Sequence changes in a minibinder against a thioredoxin-like protein

The target is a thioredoxin-like fold domain-containing protein from Coprobacillaceae.

Target sequence: MKKILILFLLLLVVGCQSNTYEDTYYLTYFYVEDCLNCQYFKKNVLPVIKKEFGKHMKIKAYNMDDEKTFDEMKASYQEHINQIIDFNEDDYGYGPMVFLEGYLAILGAGNEEDYVEHLVNAIQGKELNKASKNETYYYLRKGRVKQ

Starting minibinder, 70 residues: EEEYYEYKGFKILLIRREKYDKNTNKPYSEYEVIFEHNGEWKSFTFKLPPKKKVNLLYIIREIEKFLKEQ

Modelled complex:
Amino acid sequence: MKKILILFLLLLVVGCQSNTYEDTYYLTYFYVEDCLNCQYFKKNVLPVIKKEFGKHMKIKAYNMDDEKTFDEMKASYQEHINQIIDFNEDDYGYGPMVFLEGYLAILGAGNEEDYVEHLVNAIQGKELNKASKNETYYYLRKGRVKQ
Amino acid sequence: EEEYYEYKGFKILLIRREKYDKNTNKPYSEYEVIFEHNGEWKSFTFKLPPKKKVNLLYIIREIEKFLKEQ
């Protein structure tokens, strides 16, 4: 009786576990303070990303409107969009523009659970089969992405 | 609506005006960029969908495009 109950409890704990990560992933995003989608991303999406990945996600943010950091931001922005396959120039300079280094870029911010699922699927090599009207997705070239 | 930027000695004034195109019956935003380059003040305009805002990264690219076309 007790041995069967202990085994059942162990199975329940295993069944409730989320994904586990062994590698470190890098997310670089570009924003402005008065952008509604950027505010939504920061308030609602970013905390869910941090909860899912914890210390396995290194995050760097650039303010596209900040004169003090503009040179570093612009250089980083250009390096990142150069990795996008078939970049639509109409999207240039709009935010939030979020790069999961080596995987994909997402412009805009919709439902946070769907957003994080796209990041997880990309890391796992799964197809992005959910559509969102508030987000534009870009595939990145294979190759080096500077950190 | 006016915004001012200063970047690497460039002085940039951005003016946004919300307008209405009577021919298409649609609103739009007109942006006027006024900036100093090589001791001369220059200006140009561009249009965007209504209430679409821009930022310094966007404006610098538009300035670069304008200077290249001269």
């Amino acid at each position: 009786m007790k041995k069967i109950l202990i085994l059942f409890l162990l199975l329940l704990v295993v069944g409730c576990q989320s994904n586990t990560y062994e590698d470190t992933y890098y997310l670089t995003y570009f924003y402005v303070e008065d952008c509604l989608n950027c505010q939504y991303f920061k308030k609602n999406v970013l905390p869910v990303i941090k909860k899912e990945f914890g210390k396995h996600m290194k995050i760097k943010a650039y303010n596209m409107d900040d004169e003090k950091t503009f040179d570093e931001m612009k250089a980083s922005y250009q390096e990142h969009i150069n990795q996008i396959i078939d970049f639509n120039e109409d999207d240039y300079g709009y935010g939030p523009m979020v790069f999961l280094e080596g995987y994909l870029a997402i412009l805009g911010a919709g439902n946070e659970e769907d957003y994080v699922e796209h990041l997880v699927n990309a890391i796992q090599g799964k197809e992005l089969n959910k559509a969102s009207k508030n987000e534009t997705y870009y595939y990145l070239r294979k190759g080096r992405v500077k950190q | 609506e006016e915004e001012y930027y200063e970047y690497k000695g460039f002085k940039i004034l951005l003016i946004r005006r919300e307008k209405y195109d009577k021919n298409t019956n649609k609103p739009y935003s007109e942006y006027e960029v006024i900036f100093e380059h090589n001791g001369e003040w220059k200006s140009f305009t561009f249009k965007l969908p209504p209430k679409k805002k821009v930022n310094l990264l966007y404006i610098i690219r538009e300035i670069e495009k304008f200077l290249k076309e001269q």

Every structure here is a prediction, and every effect on binding is computed from those models rather than measured.

What does K52T/L57N do to the starting design, our first baseline? The binder's loop residue Lys52 rests on target Tyr94. Its helix residue Leu57 shares a backbone hydrogen bond with target Met64 and nestles among Met64, Phe70, Met73, Lys74, Tyr77, Tyr92 and Gly93. The calculation strongly disfavors this candidate and finds no reliable binding arrangement. Polar asparagine probably suits that largely hydrophobic pocket poorly, though either substitution could contribute.

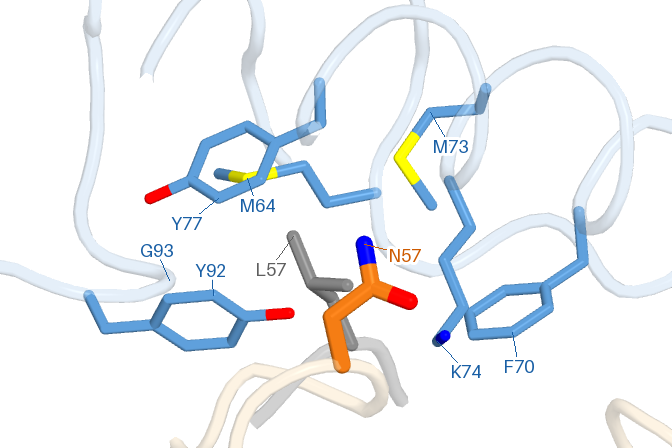
L57N is overlaid on the starting pose, with the old side chain gray, the new one orange and target residues, including Met64, Phe70 and Tyr92, blue. Here and below, any dashes link polar atoms that lie close in one sampled model; only those that persist from model to model count as bonds in the text.

How does I60M fare? Ile60, on the binder's helix, lies against target Phe70 and Lys74. The substitution is predicted to be advantageous and joins the baseline. Met60 touches only Phe70, but binder Tyr5 now meets target Glu67, and binder Lys53 gains a backbone hydrogen bond to target Tyr94. Binder Glu3 also comes near the similarly charged target Asp65. Flexible, helix-friendly methionine may let the wider interface settle more comfortably.

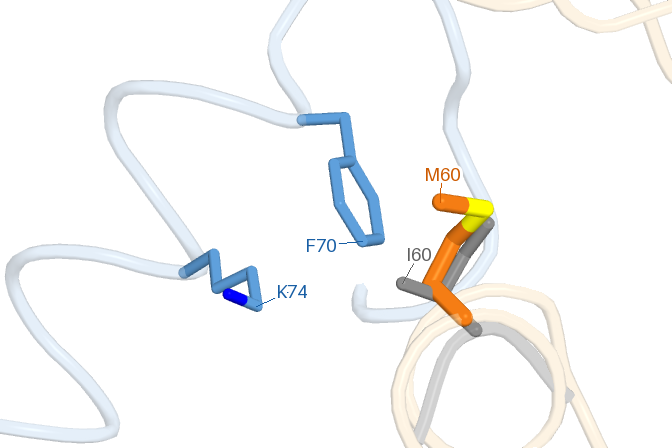
I60M is shown with target Phe70 and Lys74.

What about L57A/M60I? This shortens the binder's pocket leucine and returns Met60, which contacts target Phe70, to isoleucine. The candidate is predicted to bind far more weakly, and its placement is uncertain. Isoleucine supported a defined interface in the starting design, so an underfilled pocket is the likelier cause, although the pair cannot establish that.

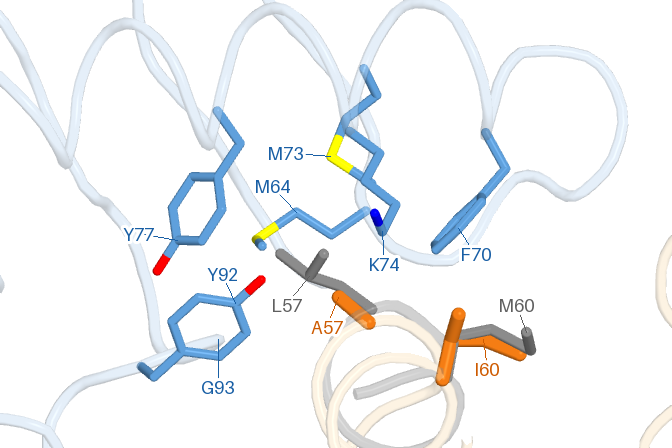
L57A/M60I is shown with target residues including Met64, Phe70 and Lys74.

Can the binder accommodate E6R/L56Y? Its strand residue Glu6 makes a backbone hydrogen bond to target Glu67. Its helix residue Leu56 makes one to target Asp65 and leans on Asp65, Glu67 and Phe70. The pair is predicted to be very damaging. Tyr56 keeps the leucine's contacts, but Arg6 only grazes Glu67, and binder Tyr5 loses its hold on Asp65. Either the bulkier ring or the reversed charge might displace the strand.

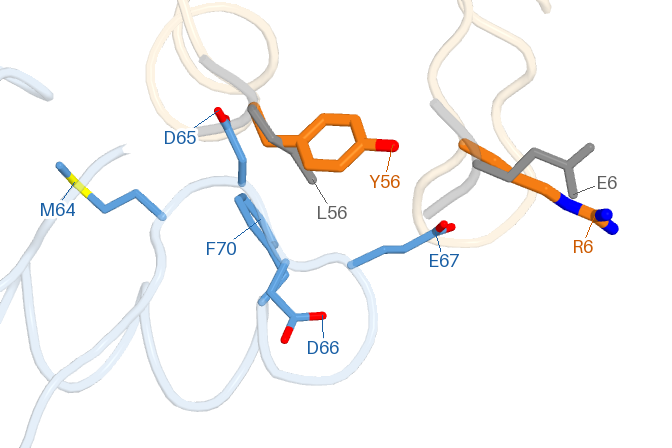
E6R/L56Y appears beside target Asp65, Glu67 and Phe70.

What happens with E6N, at the binder position whose backbone bonds to target Glu67? It is predicted to be tolerated, with essentially no change, and the baseline keeps Glu6. Asn6 makes the same hydrogen bond, while binder Glu3 is no longer close to target Asp65. A contact made through the backbone plausibly leaves some freedom in the side chain.

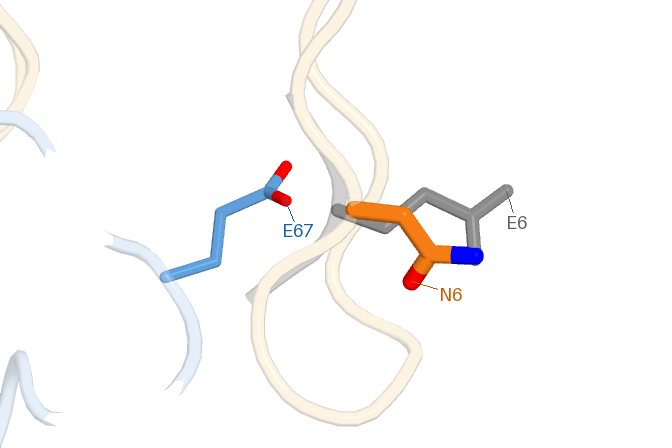
E6N is drawn with target Glu67.

Does L56V make a difference where binder Leu56 meets target Asp65, Glu67 and Phe70? It is predicted to destabilize the complex severely, leaving no dependable docking. Valine is also hydrophobic, but it is shorter and branches next to the backbone, so it may lack the reach or the helical preference needed here.

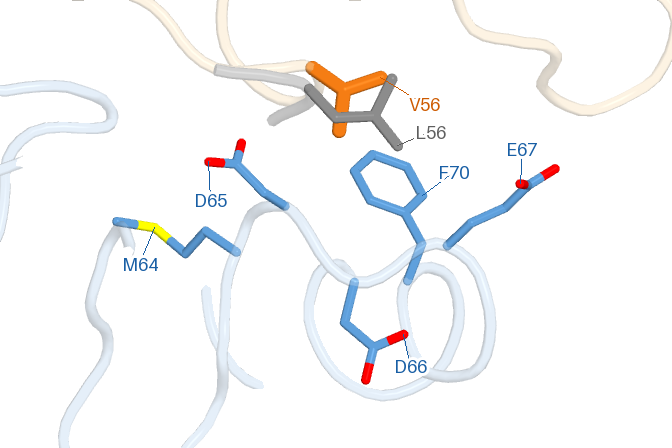
L56V is shown near target Asp65, Glu67 and Phe70.

How about Y5H/M60V? On the binder's first strand, Tyr5 hydrogen-bonds to target Asp65 and lies against Asp65 and Glu67, while binder Met60 contacts target Phe70. This candidate is predicted to bind more weakly. His5 hardly reaches either acidic residue, and Val60 touches target Phe70 and Lys74, as isoleucine did. Binder Tyr7 and Asn55 also lose packing against target Asp71 and Asp65, respectively. The missing tyrosine hydrogen bond and a beta-branched residue in the helix could both matter.

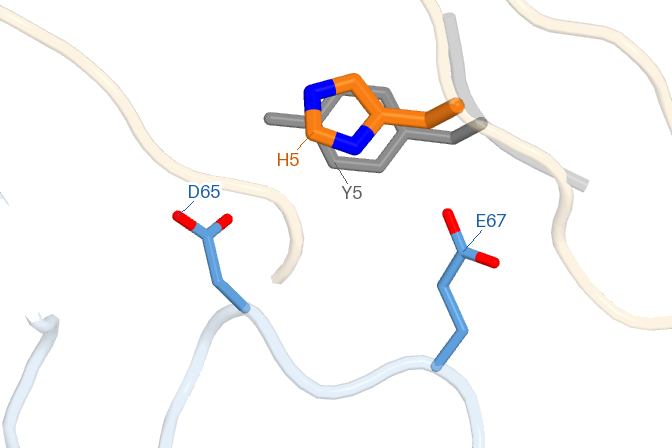
Y5H appears with target Asp65 and Glu67.

What follows from Y5I/L56V? Binder Tyr5 and Leu56 both engage target Asp65 and Glu67, and the leucine also reaches Phe70. The pair is heavily disfavored by the calculation, which cannot place the binder convincingly. L56V does that on its own, so little can be learned about isoleucine at position 5.

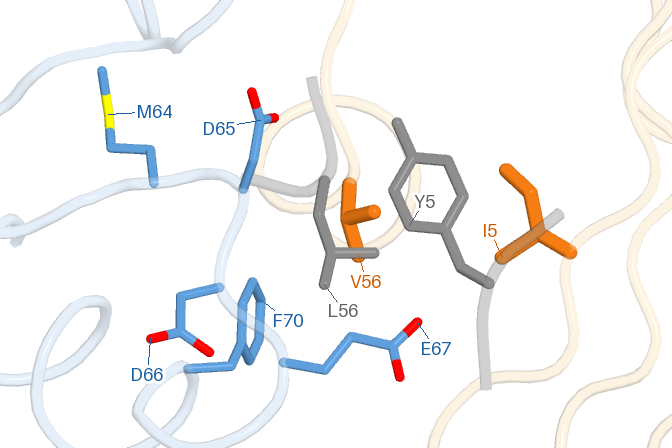
Y5I/L56V is drawn beside target Asp65, Glu67 and Phe70.

What is the effect of L57S, at the binder leucine surrounded by target Met64, Phe70, Met73 and their neighbors? Binding is predicted to be much weaker, and no trustworthy complex emerges. This time position 57 changes alone. Small, polar serine probably cannot replace the hydrophobic surface that leucine buries.

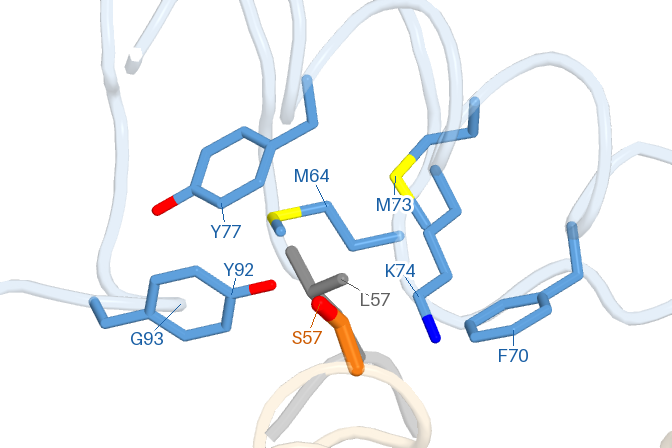
L57S is shown among target residues including Met64, Phe70 and Met73.

Where does L56E/R61G lead? Binder Leu56 sits against target Asp65, Glu67 and Phe70, and farther along the helix Arg61 forms a salt bridge with target Glu89 and rests on Tyr92. The candidate is predicted to be highly damaging, with no clear bound position. Glutamate would bring negative charge to an acidic patch, while glycine would remove the salt bridge and could loosen the helix. Their shares cannot be separated.

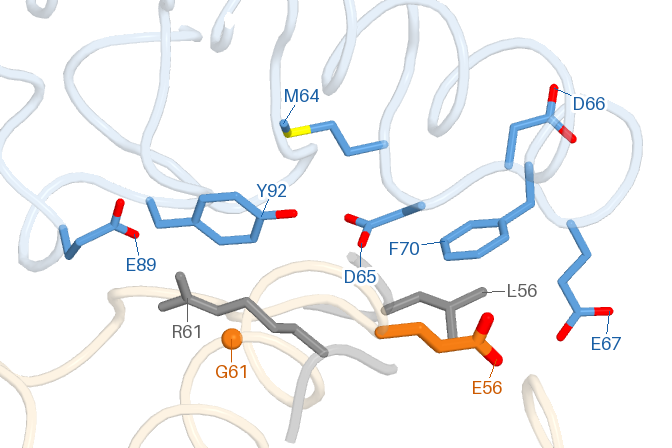
L56E/R61G appears with target residues including Asp65, Glu67, Glu89 and Tyr92.

How does the complex respond to K8R/R61F? The binder's loop residue Lys8 touches target Asp71 and pairs with its charge, while binder Arg61 engages target Glu89 and Tyr92. The calculation strongly disfavors the combination. Arg8 keeps the salt bridge, and Phe61 lies against Glu89 and Tyr92 without one. Binder Lys65 pairs with Glu89 instead and binder Tyr58 reaches Tyr92, but binder Tyr5 lets go of target Asp65. The new contacts apparently do not make up for those lost, though neither substitution can be singled out.

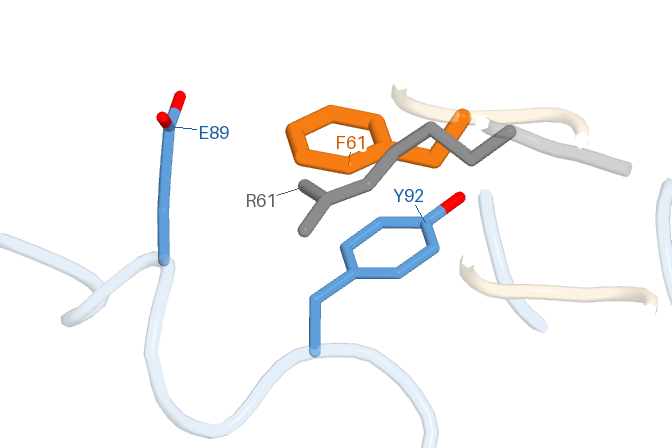
R61F is drawn with target Glu89 and Tyr92.

What does L57A do by itself, trimming the binder side chain that sits between target Met64, Phe70 and Tyr92 while leaving Met60 in place? It is predicted to destabilize the complex greatly, and the binding geometry is unresolved. Alanine is nonpolar and forms helices readily, so the likely problem is lost hydrophobic bulk, which also fits the serine and asparagine candidates.

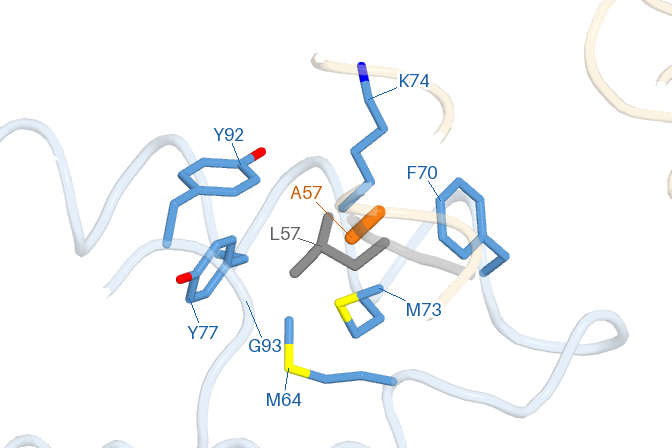
L57A is shown amid target residues including Met64, Tyr77 and Tyr92.

And what of L48F, on the binder's fourth strand, where Leu48 only brushes target Tyr94? It is predicted to bind more weakly. Phe48 does settle against Tyr94, but binder Tyr58 loses its contact with that residue, and binder Lys53 loses its backbone hydrogen bond to it. The larger ring seems to compete with Tyr94's existing partners, so an added contact can be a net loss.

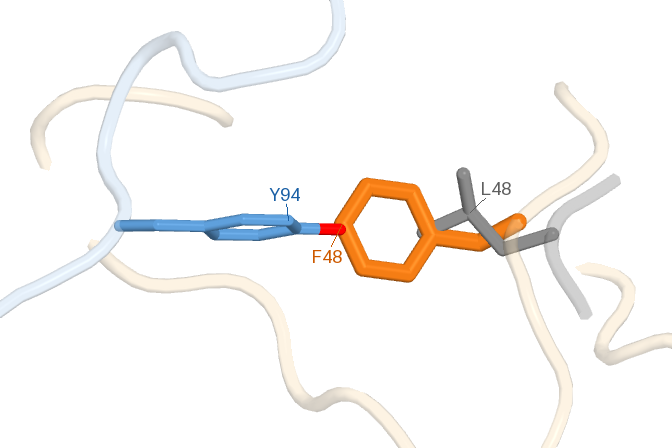
L48F appears next to target Tyr94.

What comes of E64D, which shortens the binder helix residue that forms a salt bridge with target Lys74? It is predicted to be very damaging, and the binder has no reliable placement. The charge is unchanged, so aspartate's shorter reach or poorer fit in a helix may be responsible, but there are no dependable contacts to confirm either idea.

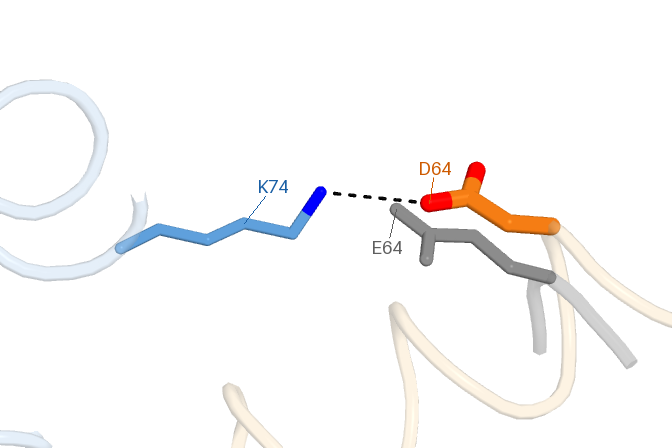
E64D is shown with target Lys74.

How does N55I/R61L compare with the baseline? Binder Asn55, in the loop just before the helix, touches target Val32 and Asp65 and hydrogen-bonds to the backbone of Gly93. Binder Arg61 meets target Glu89 and Tyr92. The candidate is predicted to bind far more weakly, without a well-defined complex. Neither hydrocarbon side chain can supply its predecessor's polar interaction, and either loss might explain the result.

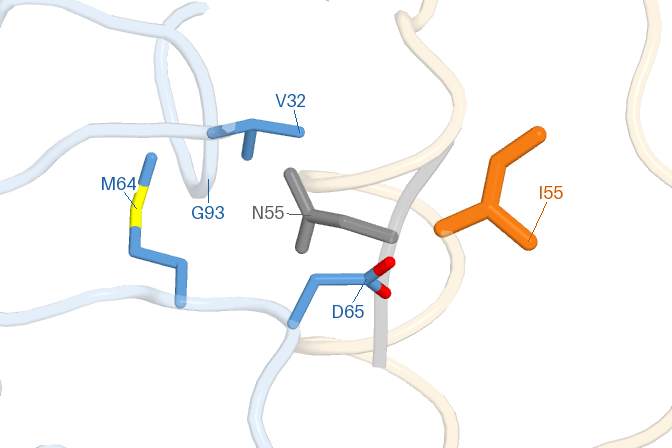
N55I is overlaid on the baseline pose beside target Val32, Met64, Asp65 and Gly93.

What happens with E3K/Y4R on the binder's first strand? Glu3 lies near the like charge of target Asp65, and Tyr4 scarcely contacts target Glu67. The pair is predicted to stabilize the complex and becomes the baseline. Lys3 forms a salt bridge with Asp65, while Arg4 remains at the fringe of Glu67. Turning repulsion into attraction is a plausible reason, though neither substitution is tested alone.

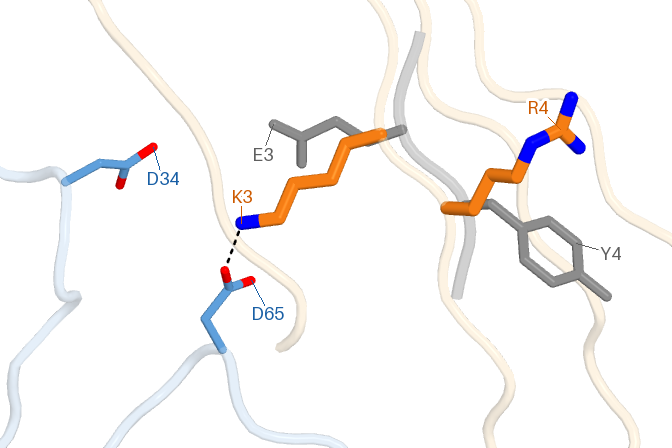
E3K/Y4R is drawn with target Asp34 and Asp65.

The best design overall carries E3K/Y4R/I60M. It is predicted to bind much more tightly than the starting design, and its interface is modelled with confidence.

Final sequence: EEKRYEYKGFKILLIRREKYDKNTNKPYSEYEVIFEHNGEWKSFTFKLPPKKKVNLLYIMREIEKFLKEQ

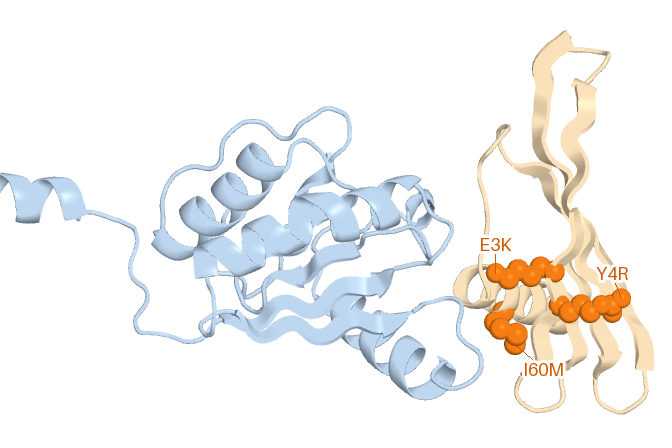
The whole final complex shows the target in pale blue and the binder in pale orange, with the E3K/Y4R/I60M side chains as orange spheres.

Against this target, the predictions favor a hydrophobic center on the binder's helix. Leu57 fills the pocket lined by target Met64, Phe70, Met73, Tyr77 and Tyr92, while binder Leu56 and Met60 also lie against Phe70. Small or polar residues at 57 and valine at 56 are strongly disfavored, and methionine is preferred to isoleucine at 60.

Around that center, they favor polar and positive partners for the target's acidic residues: binder Lys3 and Tyr5 for Asp65, Tyr7 and Lys8 for Asp71, and Arg61 for Glu89. Binder Asn55 adds a hydrogen bond to target Gly93. These preferences are less certain, since they rest on modelled contacts and paired substitutions. Binder position 6 bonds through its backbone and accepts glutamate or asparagine, whereas position 64 prefers glutamate to aspartate, even though its salt bridge is not among the final model's contacts. The calculations argue against changes that pull binder Tyr5 off target Asp65, and against crowding target Tyr94, which binder Lys52, Lys53 and Tyr58 already engage.